Interviewer: The target is a DUF3795 domain-containing protein, or possibly one domain of it, from unclassified Candidatus Cloacimonadota: MAKLLSACGLDCPTCECYLATISNDPEQKADIAKRWSTNYHAEIKAEDINCEGCMSTGKRFSWTEQCPIRACVVAKGYENCSQCADFPCPTNQFLYDAVPAAKLNIEELRK

The starting binder is an antibody Fv, with its heavy chain (HC) and light chain (LC) each numbered sequentially: VH: EVQLVESGGGLVQPGGSLRLSCAASGFTIRFYVMHWVRQAPGKGLEWVASINLIGGSTSYADSVKGRFTISADTSKNTAYLQMNSLRAEDTAVYYCARDQQLFFSGYAEGTYLDYWGQGTLVTVSS VL: DIQMTQSPSSLSASVGDRVTITCRASQSTDNEVAWYQQKPGKAPKLLIYSDDNLASGVPSRFSGSRSGTDFTLTISSLQPEDFATYYCQQSDMKLTFGQGTKVEIK

This is the structural model for those sequences.
Amino acid sequence: MAKLLSACGLDCPTCECYLATISNDPEQKADIAKRWSTNYHAEIKAEDINCEGCMSTGKRFSWTEQCPIRACVVAKGYENCSQCADFPCPTNQFLYDAVPAAKLNIEELRK
Amino acid sequence: EVQLVESGGGLVQPGGSLRLSCAASGFTIRFYVMHWVRQAPGKGLEWVASINLIGGSTSYADSVKGRFTISADTSKNTAYLQMNSLRAEDTAVYYCARDQQLFFSGYAEGTYLDYWGQGTLVTVSS
Amino acid sequence: DIQMTQSPSSLSASVGDRVTITCRASQSTDNEVAWYQQKPGKAPKLLIYSDDNLASGVPSRFSGSRSGTDFTLTISSLQPEDFATYYCQQSDMKLTFGQGTKVEIK
């Protein structure tokens, strides 16, 4: 599957919420909702498991509304951080420390 | 460097109240689940409360539900535990701890607490 | 709620011994287990995560495994700095710790 990058450079096809949205499988969504509720200590229902990518015009997992990287990219009118002259920056550091692959994806686009 | 520093412990009478603070540095508290875990003298570890600021949820051990409130102030990068109606059995060292699970990472893994503070002692005694 | 029953509650061992600590879940779970080491007067330290992965800086003499509802921490050759109390932990909306295993010098 071709890459579909989020604002920060995460590859959306690697996210189980994205994959469950594309397959539209209610059993897969219910399983994810249970595991994410447990692991994030939250109340997540199967109906919440919808995401077509944080920069898409379609459905997005509601927590994407609170991502500071997405907020910055949207405010600047970019598609992702590859278009920003200040990359990498303090706003995206927390994610790249945890998920170096996302940073590599953005760096590849900047070549 | 990730650090967690608890404060606010002390001696309090039964029925009293106390507020604990957990000051975080080296990471942004808003993007992690934060937990309070306590340890009575000579006893094991007991989970107390958790907060997910992004999901807007809190959870509590049955032994403290209705008496304790976990909260956070993201502008100060600090978590809190408000303890009301304190009892002798609440006497413990209280730790704050970070759940390693970063929000927005695209996956969810099991709960494990990768950083702990050094604890603050709460003593509930007549 | 899942209970975690840890055994033994204490043990005495000599430097160089192989030590095994078991944690049993009260019912079947897909949730992963973590192990913590705690020395007197100190905060717990993450030792093993996701059943069998070593946390950063943890010596290779520590290992974890899972068989059904039984989770095992093994120290292959006990060292002087390993005398401590060990806790298992799992999560199913609530965090649950085992009661601890104190490892003492024989």
């Amino acid at each position: 599957m071709a890459k579909l990058l989020s604002a920060c450079g995460l590859d959306c096809p690697t996210c189980e919420c994205y994959l469950a949205t594309i397959s539209n499988d209610p059993e897969q969504k219910a399983d994810i909702a249970k595991r994410w509720s447990t692991n994030y200590h939250a109340e997540i229902k199967a109906e919440d498991i919808n995401c077509e990518g944080c920069m898409s015009t379609g459905k997005r997992f509601s927590w994407t509304e609170q991502c500071p990287i997405r907020a910055c990219v949207v405010a600047k009118g970019y598609e992702n951080c590859s278009q920003c002259a200040d990359f990498p920056c303090p706003t995206n550091q927390f994610l790249y420390d945890a998920v170096p692959a996302a940073k590599l994806n953005i760096e590849e686009l900047r070549k | 460097e990730v650090q967690l520093v608890e404060s606010g412990g002390g001696l309090v009478q039964p029925g009293g109240s106390l507020r604990l603070s957990c000051a975080a540095s080296g990471f942004t508290i808003r993007f992690y689940v934060m937990h309070w875990v306590r340890q009575a003298p000579g006893k094991g570890l007991e989970w107390v409360a958790s907060i997910n600021l992004i999901g807007g949820s809190t959870s509590y051990a049955d032994s403290v539900k209705g008496r304790f409130t976990i909260s956070a102030d993201t502008s100060k990068n600090t978590a809190y535990l408000q303890m009301n109606s304190l009892r002798a059995e609440d006497t413990a060292v209280y730790y704050c701890a970070r759940d390693q699970q970063l929000f927005f990472s695209g996956y969810a893994e099991g709960t494990y607490l990768d950083y702990w503070g050094q604890g603050t002692l709460v003593t509930v005694s007549s | 709620d899942i209970q975690m029953t840890q055994s033994p509650s204490s043990l005495s061992a000599s430097v160089g011994d192989r030590v095994t600590i078991t944690c049993r879940a009260s019912q079947s779970t897909d949730n992963e287990v973590a192990w913590y080491q705690q020395k007197p007067g100190k905060a717990p330290k993450l030792l093993i995560y996701s059943d069998d992965n070593l946390a950063s800086g943890v010596p290779s003499r520590f290992s974890g495994s899972r068989s059904g509802t039984d989770f095992t921490l093994t120290i292959s050759s006990l060292q002087p700095e390993d005398f401590a109390t060990y806790y298992c932990q799992q999560s199913d909306m609530k965090l649950t710790f085992g009661q601890g295993t104190k490892v003492e010098i024989k």

What is the site like?

Designer: It is largely helical, with aromatic target residues such as Trp36, Tyr40, Trp63 and Phe94 alongside polar Asn39, His41 and Gln66. Every structure and change in binding here is computed, not measured.

Interviewer: In CDR-H3, HC Gln101 hydrogen-bonds to target Tyr40, Leu102 lies against target Phe94, Leu95 and Ala98, and Ser105 only grazes the surface. Is HC Gln101→Asn/Leu102→Asn/Ser105→Thr enhancing, neutral or detrimental?

Designer: Enhancing, by prediction, so it becomes the incumbent. Both asparagines make fewer contacts, while Thr105 reaches target Val99. Its extra methyl may suit that hydrophobic neighbour, but no swap is isolated.

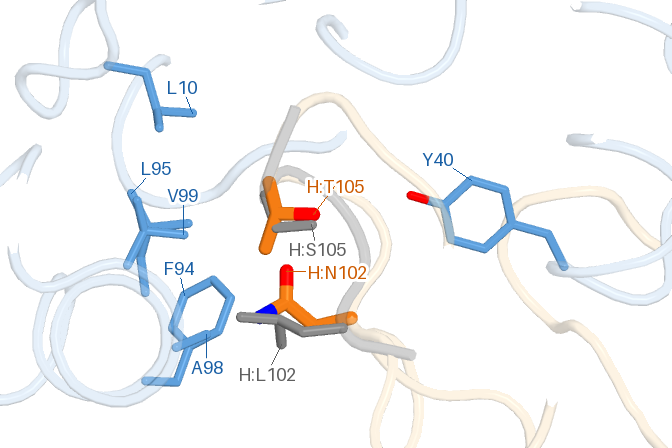
HC Leu102→Asn/Ser105→Thr near target Phe94 and Val99, with old side chains gray, new ones orange and target residues blue. These views use one predicted model apiece and draw its polar contacts as dashes; the text follows the consensus of the predictions, so the two can differ.

Interviewer: HC Arg30 hydrogen-bonds to target Gln66, Asn52 bonds to target Tyr40's backbone, and Thr105 touches target Val99. True or false: HC Arg30→Asp/Asn52→Val/Thr105→Arg outperforms the incumbent.

Designer: False, it is predicted to underperform. Both hydrogen bonds disappear and Arg105 hardly engages. Val52 meets target Trp63, apparently too little compensation.

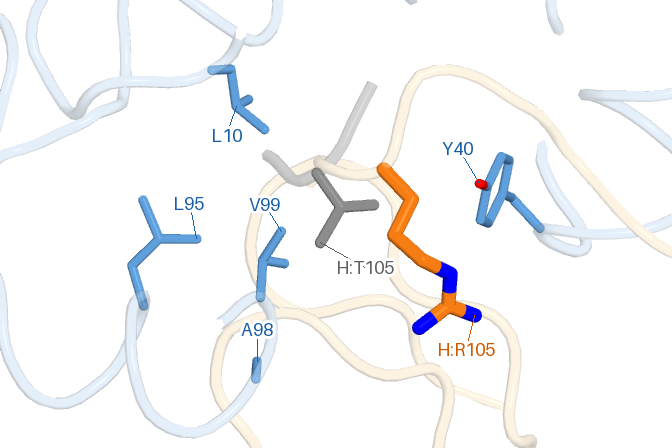
HC Thr105→Arg near target Ala98 and Val99.

Interviewer: HC Ile54 contacts target Trp63 and Gln66, Phe103 sits against target Tyr40 and Trp63, and Phe104 spans target Gln66, Cys67, Pro68 and Phe94. What does HC Ile54→Thr/Phe103→Tyr/Phe104→Ile do?

Designer: Predicted binding falls sharply. Tyr103 adds a hydrogen bond, but Thr54 and Ile104 both leave target Gln66, and Ile104 also leaves Pro68. Uncovering that patch may be costly.

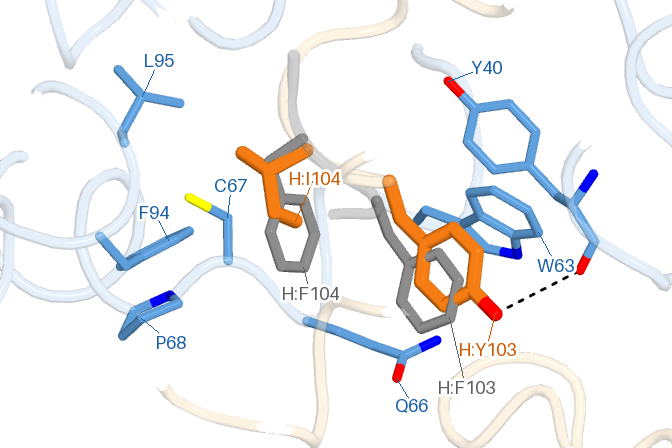
HC Phe103→Tyr/Phe104→Ile among target Tyr40, Trp63, Gln66 and Phe94.

Interviewer: HC Ala108 touches target Tyr40, and its backbone bonds to target Asn39. Is Ala108→Arg worse than the incumbent?

Designer: No, they are modelled as about equivalent, and the incumbent stays. Arg108 merely brushes Asn39, suggesting that alanine's contacts are dispensable.

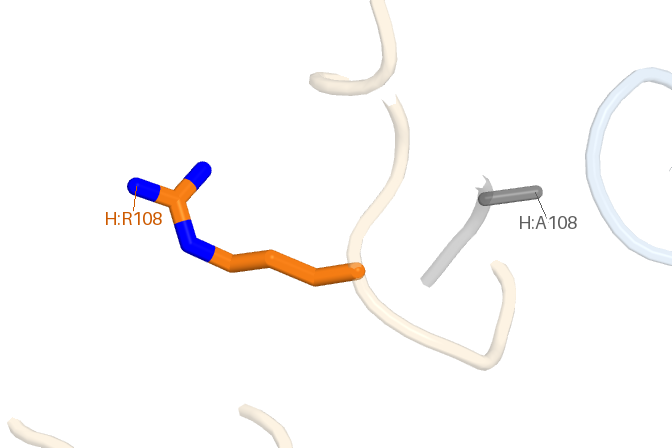
HC Ala108→Arg, with the old binder overlaid on the new pose and no target residue near enough to draw.

Interviewer: HC Asn52 and Ala108 both meet target Tyr40, while Gly110 skims target Asn39. Is HC Asn52→Met/Ala108→Ile/Gly110→Gln a gain or a loss?

Designer: A large predicted loss. Met52 and Ile108 add packing but give up their hydrogen bonds. HC Arg30 loses its bond too, and HC Asn101 and Phe103 leave target Tyr40, so the bulk may displace neighbours.

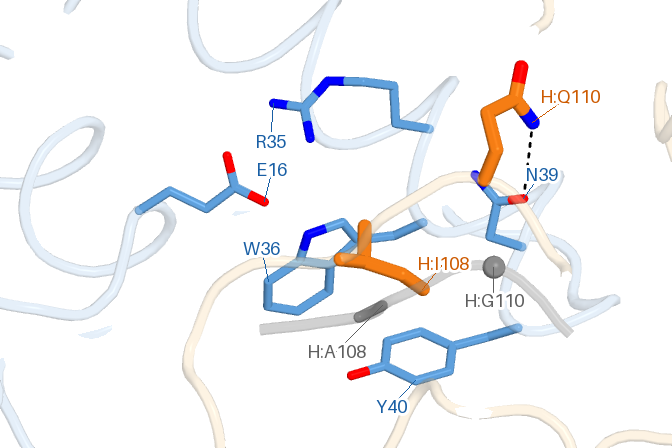
HC Ala108→Ile/Gly110→Gln beside target Trp36, Asn39 and Tyr40.

Interviewer: In CDR-H1, HC Phe31 rests on target Pro68 and Phe94. How would you classify Phe31→Tyr?

Designer: As enhancing in the prediction, making it the incumbent. The ring keeps both partners, and HC Phe104 regains target Trp63. The hydroxyl shows no hydrogen bond, so the benefit may come from subtle repacking.

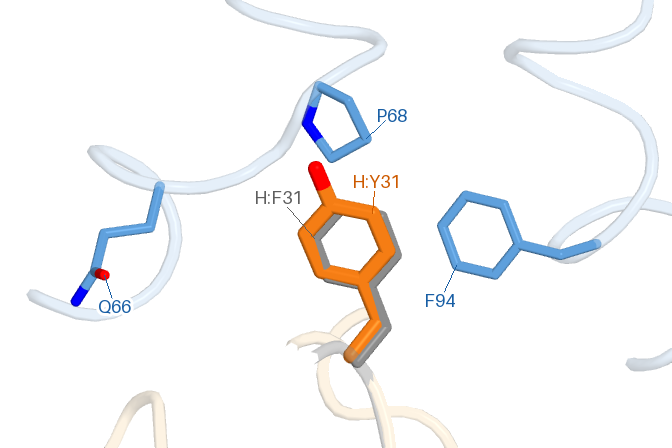
HC Phe31→Tyr beside target Pro68 and Phe94.

Interviewer: HC Ile54 contacts target Trp63 and Gln66, Asn102 contacts target Tyr40 and Phe94, and Gly106 scarcely reaches target Trp36. True or false: HC Ile54→Val/Asn102→Ser/Gly106→Trp beats the incumbent.

Designer: False, it is expected to fall far short. Val54 keeps its contacts and Trp106 lodges among the target's aromatics, but Ser102 loses a backbone bond and nearby loop residues lose packing. The indole may crowd the loop.

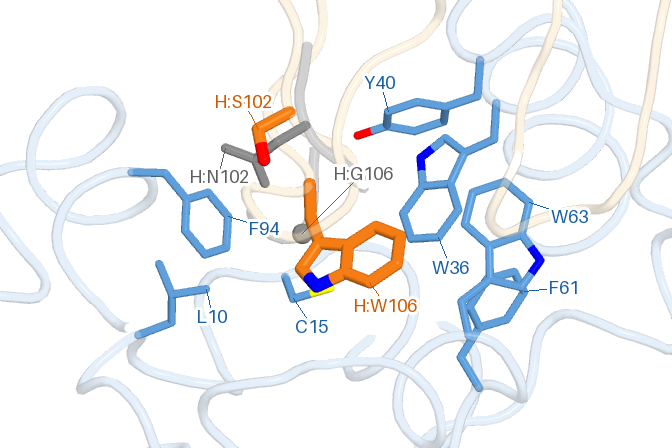
HC Asn102→Ser/Gly106→Trp among target Trp36, Phe61, Trp63 and Phe94.

Interviewer: HC Asn52 bonds to target Tyr40's backbone, while Ser57 and Tyr107 make only glancing contact. What is the impact of HC Asn52→Ala/Ser57→Ala/Tyr107→Phe?

Designer: Computed binding drops steeply. Ala57 gains target Ala42, and Phe107 gains target Val99 and a backbone bond to Tyr40. Alanine cannot make Asn52's side-chain bond, which may outweigh those additions.

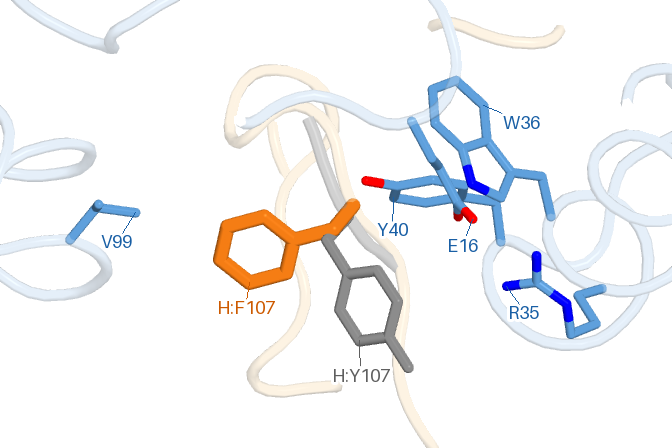
HC Tyr107→Phe near target Tyr40 and Val99.

Interviewer: Besides HC Asn52 at target Tyr40 and HC Gly106 near target Cys15, there is LC Met93 on target Thr38. Is HC Asn52→Ser/Gly106→Arg with LC Met93→Tyr worse?

Designer: Yes, far worse in the model, although Ser52 preserves the hydrogen bond. Arg106 reaches target Asp11's backbone, LC Tyr93 loosens from Thr38, and HC Phe104 leaves target Trp63 and Gln66. The loop may be pulled out of place.

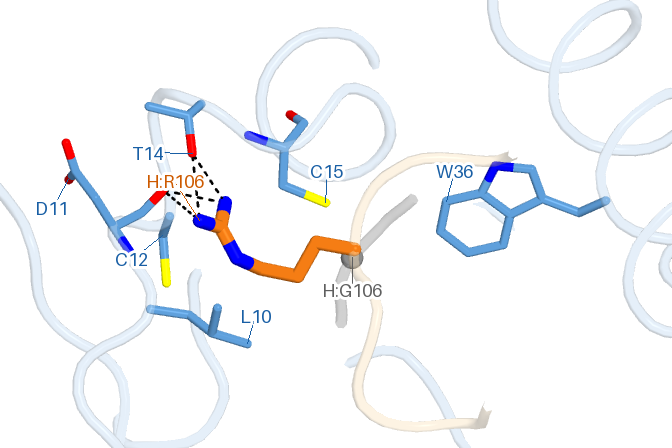
HC Gly106→Arg near target Leu10, Asp11 and Cys15.

Interviewer: HC Phe103 lies against target Tyr40 and Trp63, HC Ala108 against target Trp36 and Tyr40, and LC Ser91 grazes target His41. Gain or loss for HC Phe103→Arg/Ala108→Pro with LC Ser91→Met?

Designer: A heavy loss, as predicted. Pro108 packs against target Asn39 instead of bonding to it, and LC Met91 finds no lasting partner. Arg103 keeps both aromatic neighbours, but burying its charge may be expensive.

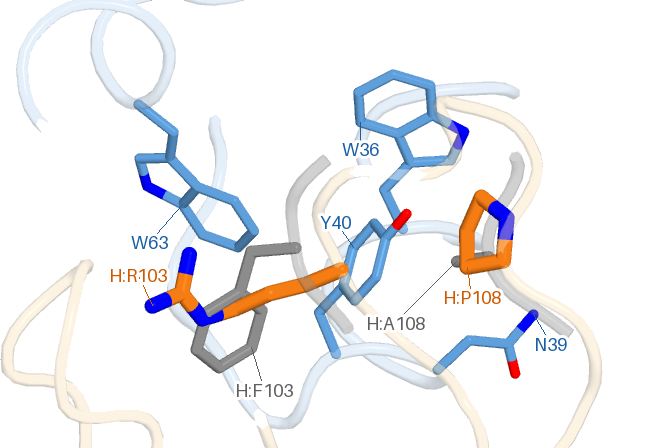
HC Phe103→Arg/Ala108→Pro among target Trp36, Tyr40 and Trp63.

Interviewer: HC Ile54 has a backbone bond to target Gln66, while Tyr32 and Gly110 sit at the fringe. Where does HC Tyr32→Ile/Ile54→Phe/Gly110→Lys fall?

Designer: It is predicted to be strongly detrimental. Ile32 and Lys110 offer little contact, and both Phe54 and HC Arg30 lose their bonds to Gln66. A ring may fit that corner poorly.

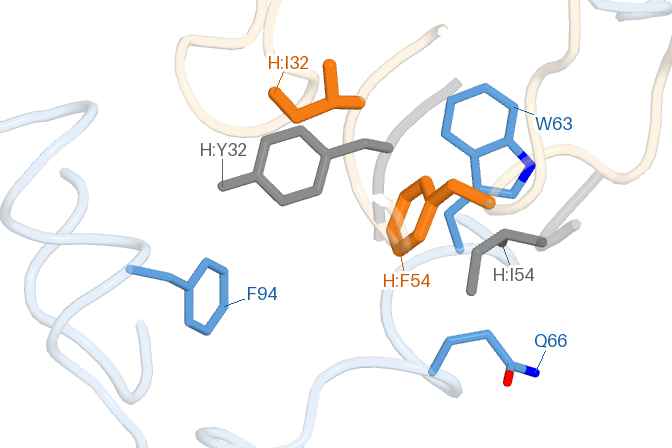
HC Tyr32→Ile/Ile54→Phe near target Trp63, Gln66 and Phe94.

Interviewer: HC Tyr31 and Phe104 share target Pro68 and Phe94, and Thr111 hydrogen-bonds to target His41. True or false: HC Tyr31→Trp/Phe104→Tyr/Thr111→Met outperforms the incumbent.

Designer: False, it trails badly in the prediction. Trp31 keeps its partners, but Tyr104 shifts from target Trp63, Gln66 and Pro68 toward Leu10 and Leu95. That shift and Met111's missing hydrogen bond are plausible causes.

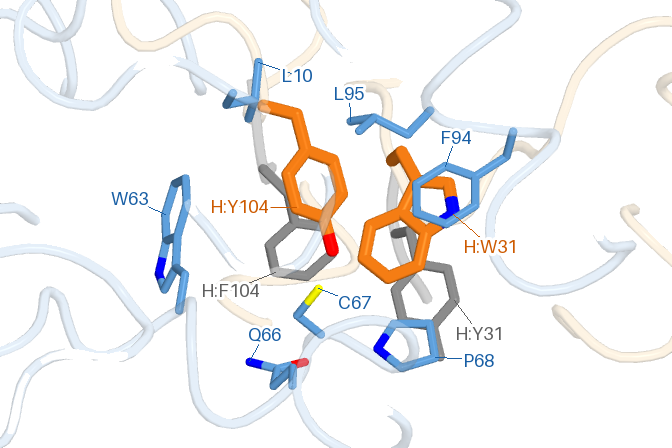
HC Tyr31→Trp/Phe104→Tyr around target Pro68, Phe94 and Leu95.

Interviewer: HC Phe103 contacts target Tyr40 and Trp63, Gly106 hardly touches anything, and Ala108 meets target Trp36, Asn39 and Tyr40. What does HC Phe103→Leu/Gly106→Phe/Ala108→Pro do?

Designer: Predicted binding increases, and this becomes the incumbent. Leu103 and Pro108 keep those neighbours. Phe106 nestles against target Trp36, Phe61, Trp63 and Thr64, with a backbone bond to Tyr40. Filling that hollow probably helps, perhaps with leucine making room and proline stiffening the loop, though their contributions cannot be separated.

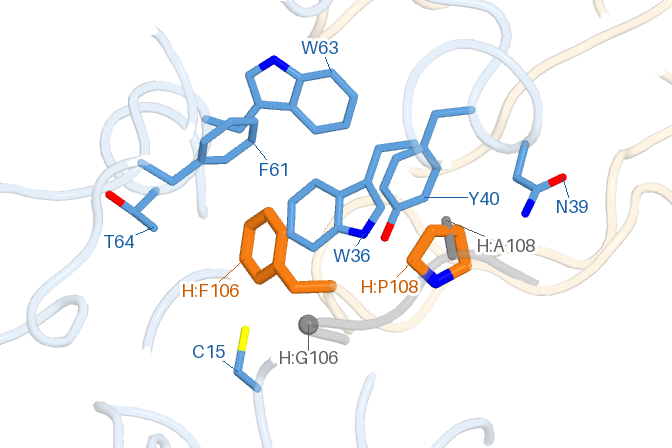
HC Gly106→Phe/Ala108→Pro among target Trp36, Tyr40, Phe61 and Trp63.

Interviewer: HC Ser57 touches target Ala42 and bonds to Glu43's backbone, HC Gly110 skims target Asn39, and LC Val33 has no consistent contact. Is HC Ser57→Tyr/Gly110→Pro with LC Val33→Leu worse?

Designer: No, it is computed to be roughly equal, so the incumbent stands. Tyr57 trades the bond for packing along target His41 to Glu43, perhaps an even exchange. The other swaps add no contacts.

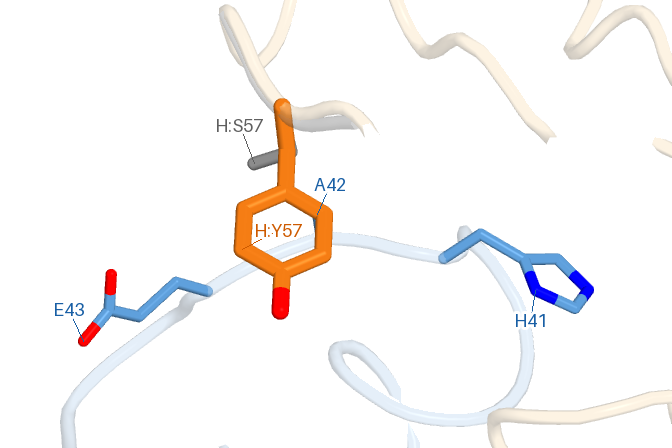
HC Ser57→Tyr beside target His41, Ala42 and Glu43.

Interviewer: HC Ser50 touches target His41, Phe104 covers target Gln66 to Pro68 and Phe94, and Gly110 remains peripheral. Is HC Ser50→Tyr/Phe104→Ala/Gly110→Pro a gain or a loss?

Designer: A loss, according to the model. Tyr50 keeps His41, but Ala104 retains only Phe94. Removing the ring probably costs more than new hydrogen bonds elsewhere repay.

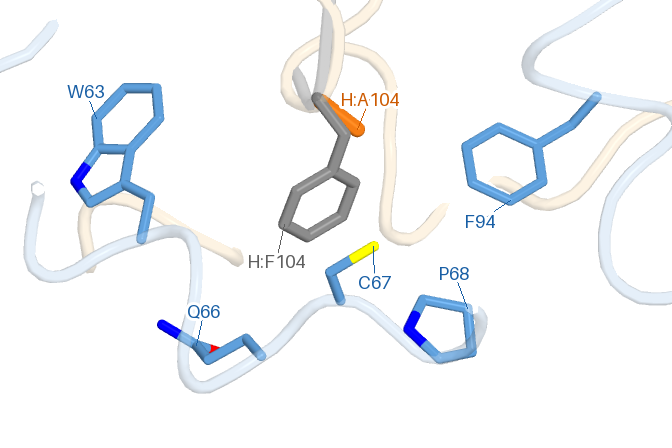
HC Phe104→Ala near target Gln66, Cys67, Pro68 and Phe94.

Interviewer: HC Arg30 bonds to target Gln66, and Tyr31 and Phe104 both rest on target Pro68 and Phe94. Classify HC Arg30→Lys/Tyr31→Lys/Phe104→Trp.

Designer: Severely detrimental, by prediction. Trp104 keeps the old contacts and adds target Trp63, but Lys30 loses the bond and Lys31 loses Pro68. The lysines may be responsible, though the larger ring could contribute.

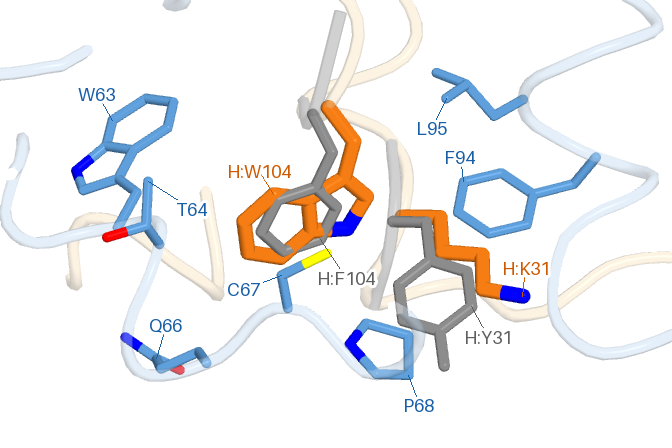
HC Tyr31→Lys/Phe104→Trp around target Trp63, Pro68 and Phe94.

Interviewer: Which design is best overall?

Designer: The one carrying HC Phe31→Tyr/Gln101→Asn/Leu102→Asn/Phe103→Leu/Ser105→Thr/Gly106→Phe/Ala108→Pro. It is predicted to bind far better than the start, with a confidently modelled interface: VH: EVQLVESGGGLVQPGGSLRLSCAASGFTIRYYVMHWVRQAPGKGLEWVASINLIGGSTSYADSVKGRFTISADTSKNTAYLQMNSLRAEDTAVYYCARDQNNLFTFYPEGTYLDYWGQGTLVTVSS VL: DIQMTQSPSSLSASVGDRVTITCRASQSTDNEVAWYQQKPGKAPKLLIYSDDNLASGVPSRFSGSRSGTDFTLTISSLQPEDFATYYCQQSDMKLTFGQGTKVEIK

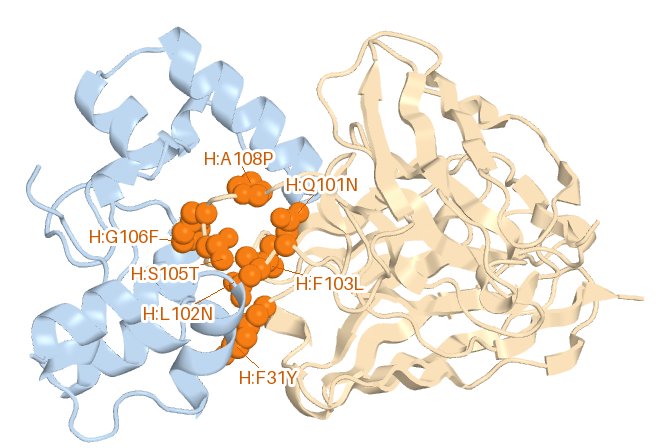
The final complex, with the target pale blue, the binder pale orange and changed side chains as orange spheres.

Interviewer: What does this target want from a binder?

Designer: The predictions favor rings at HC Tyr31 and Phe104 over target Pro68 and Phe94, and hydrophobic HC Leu103, Phe106 and Pro108 against the target's cluster of Trp36, Tyr40, Phe61 and Trp63. They favor compact residues at HC 101, 102 and 105, and keeping the hydrogen bonds from HC Arg30 and Ile54 to target Gln66, HC Asn52 to target Tyr40, and HC Thr111 to target His41.

They argue against arginine at HC 103 or 106, replacing HC Asn52, Ile54 or Phe104, and bulk that gains contacts while dislodging neighbours. Most of that evidence comes from combined swaps, so each position's share remains uncertain.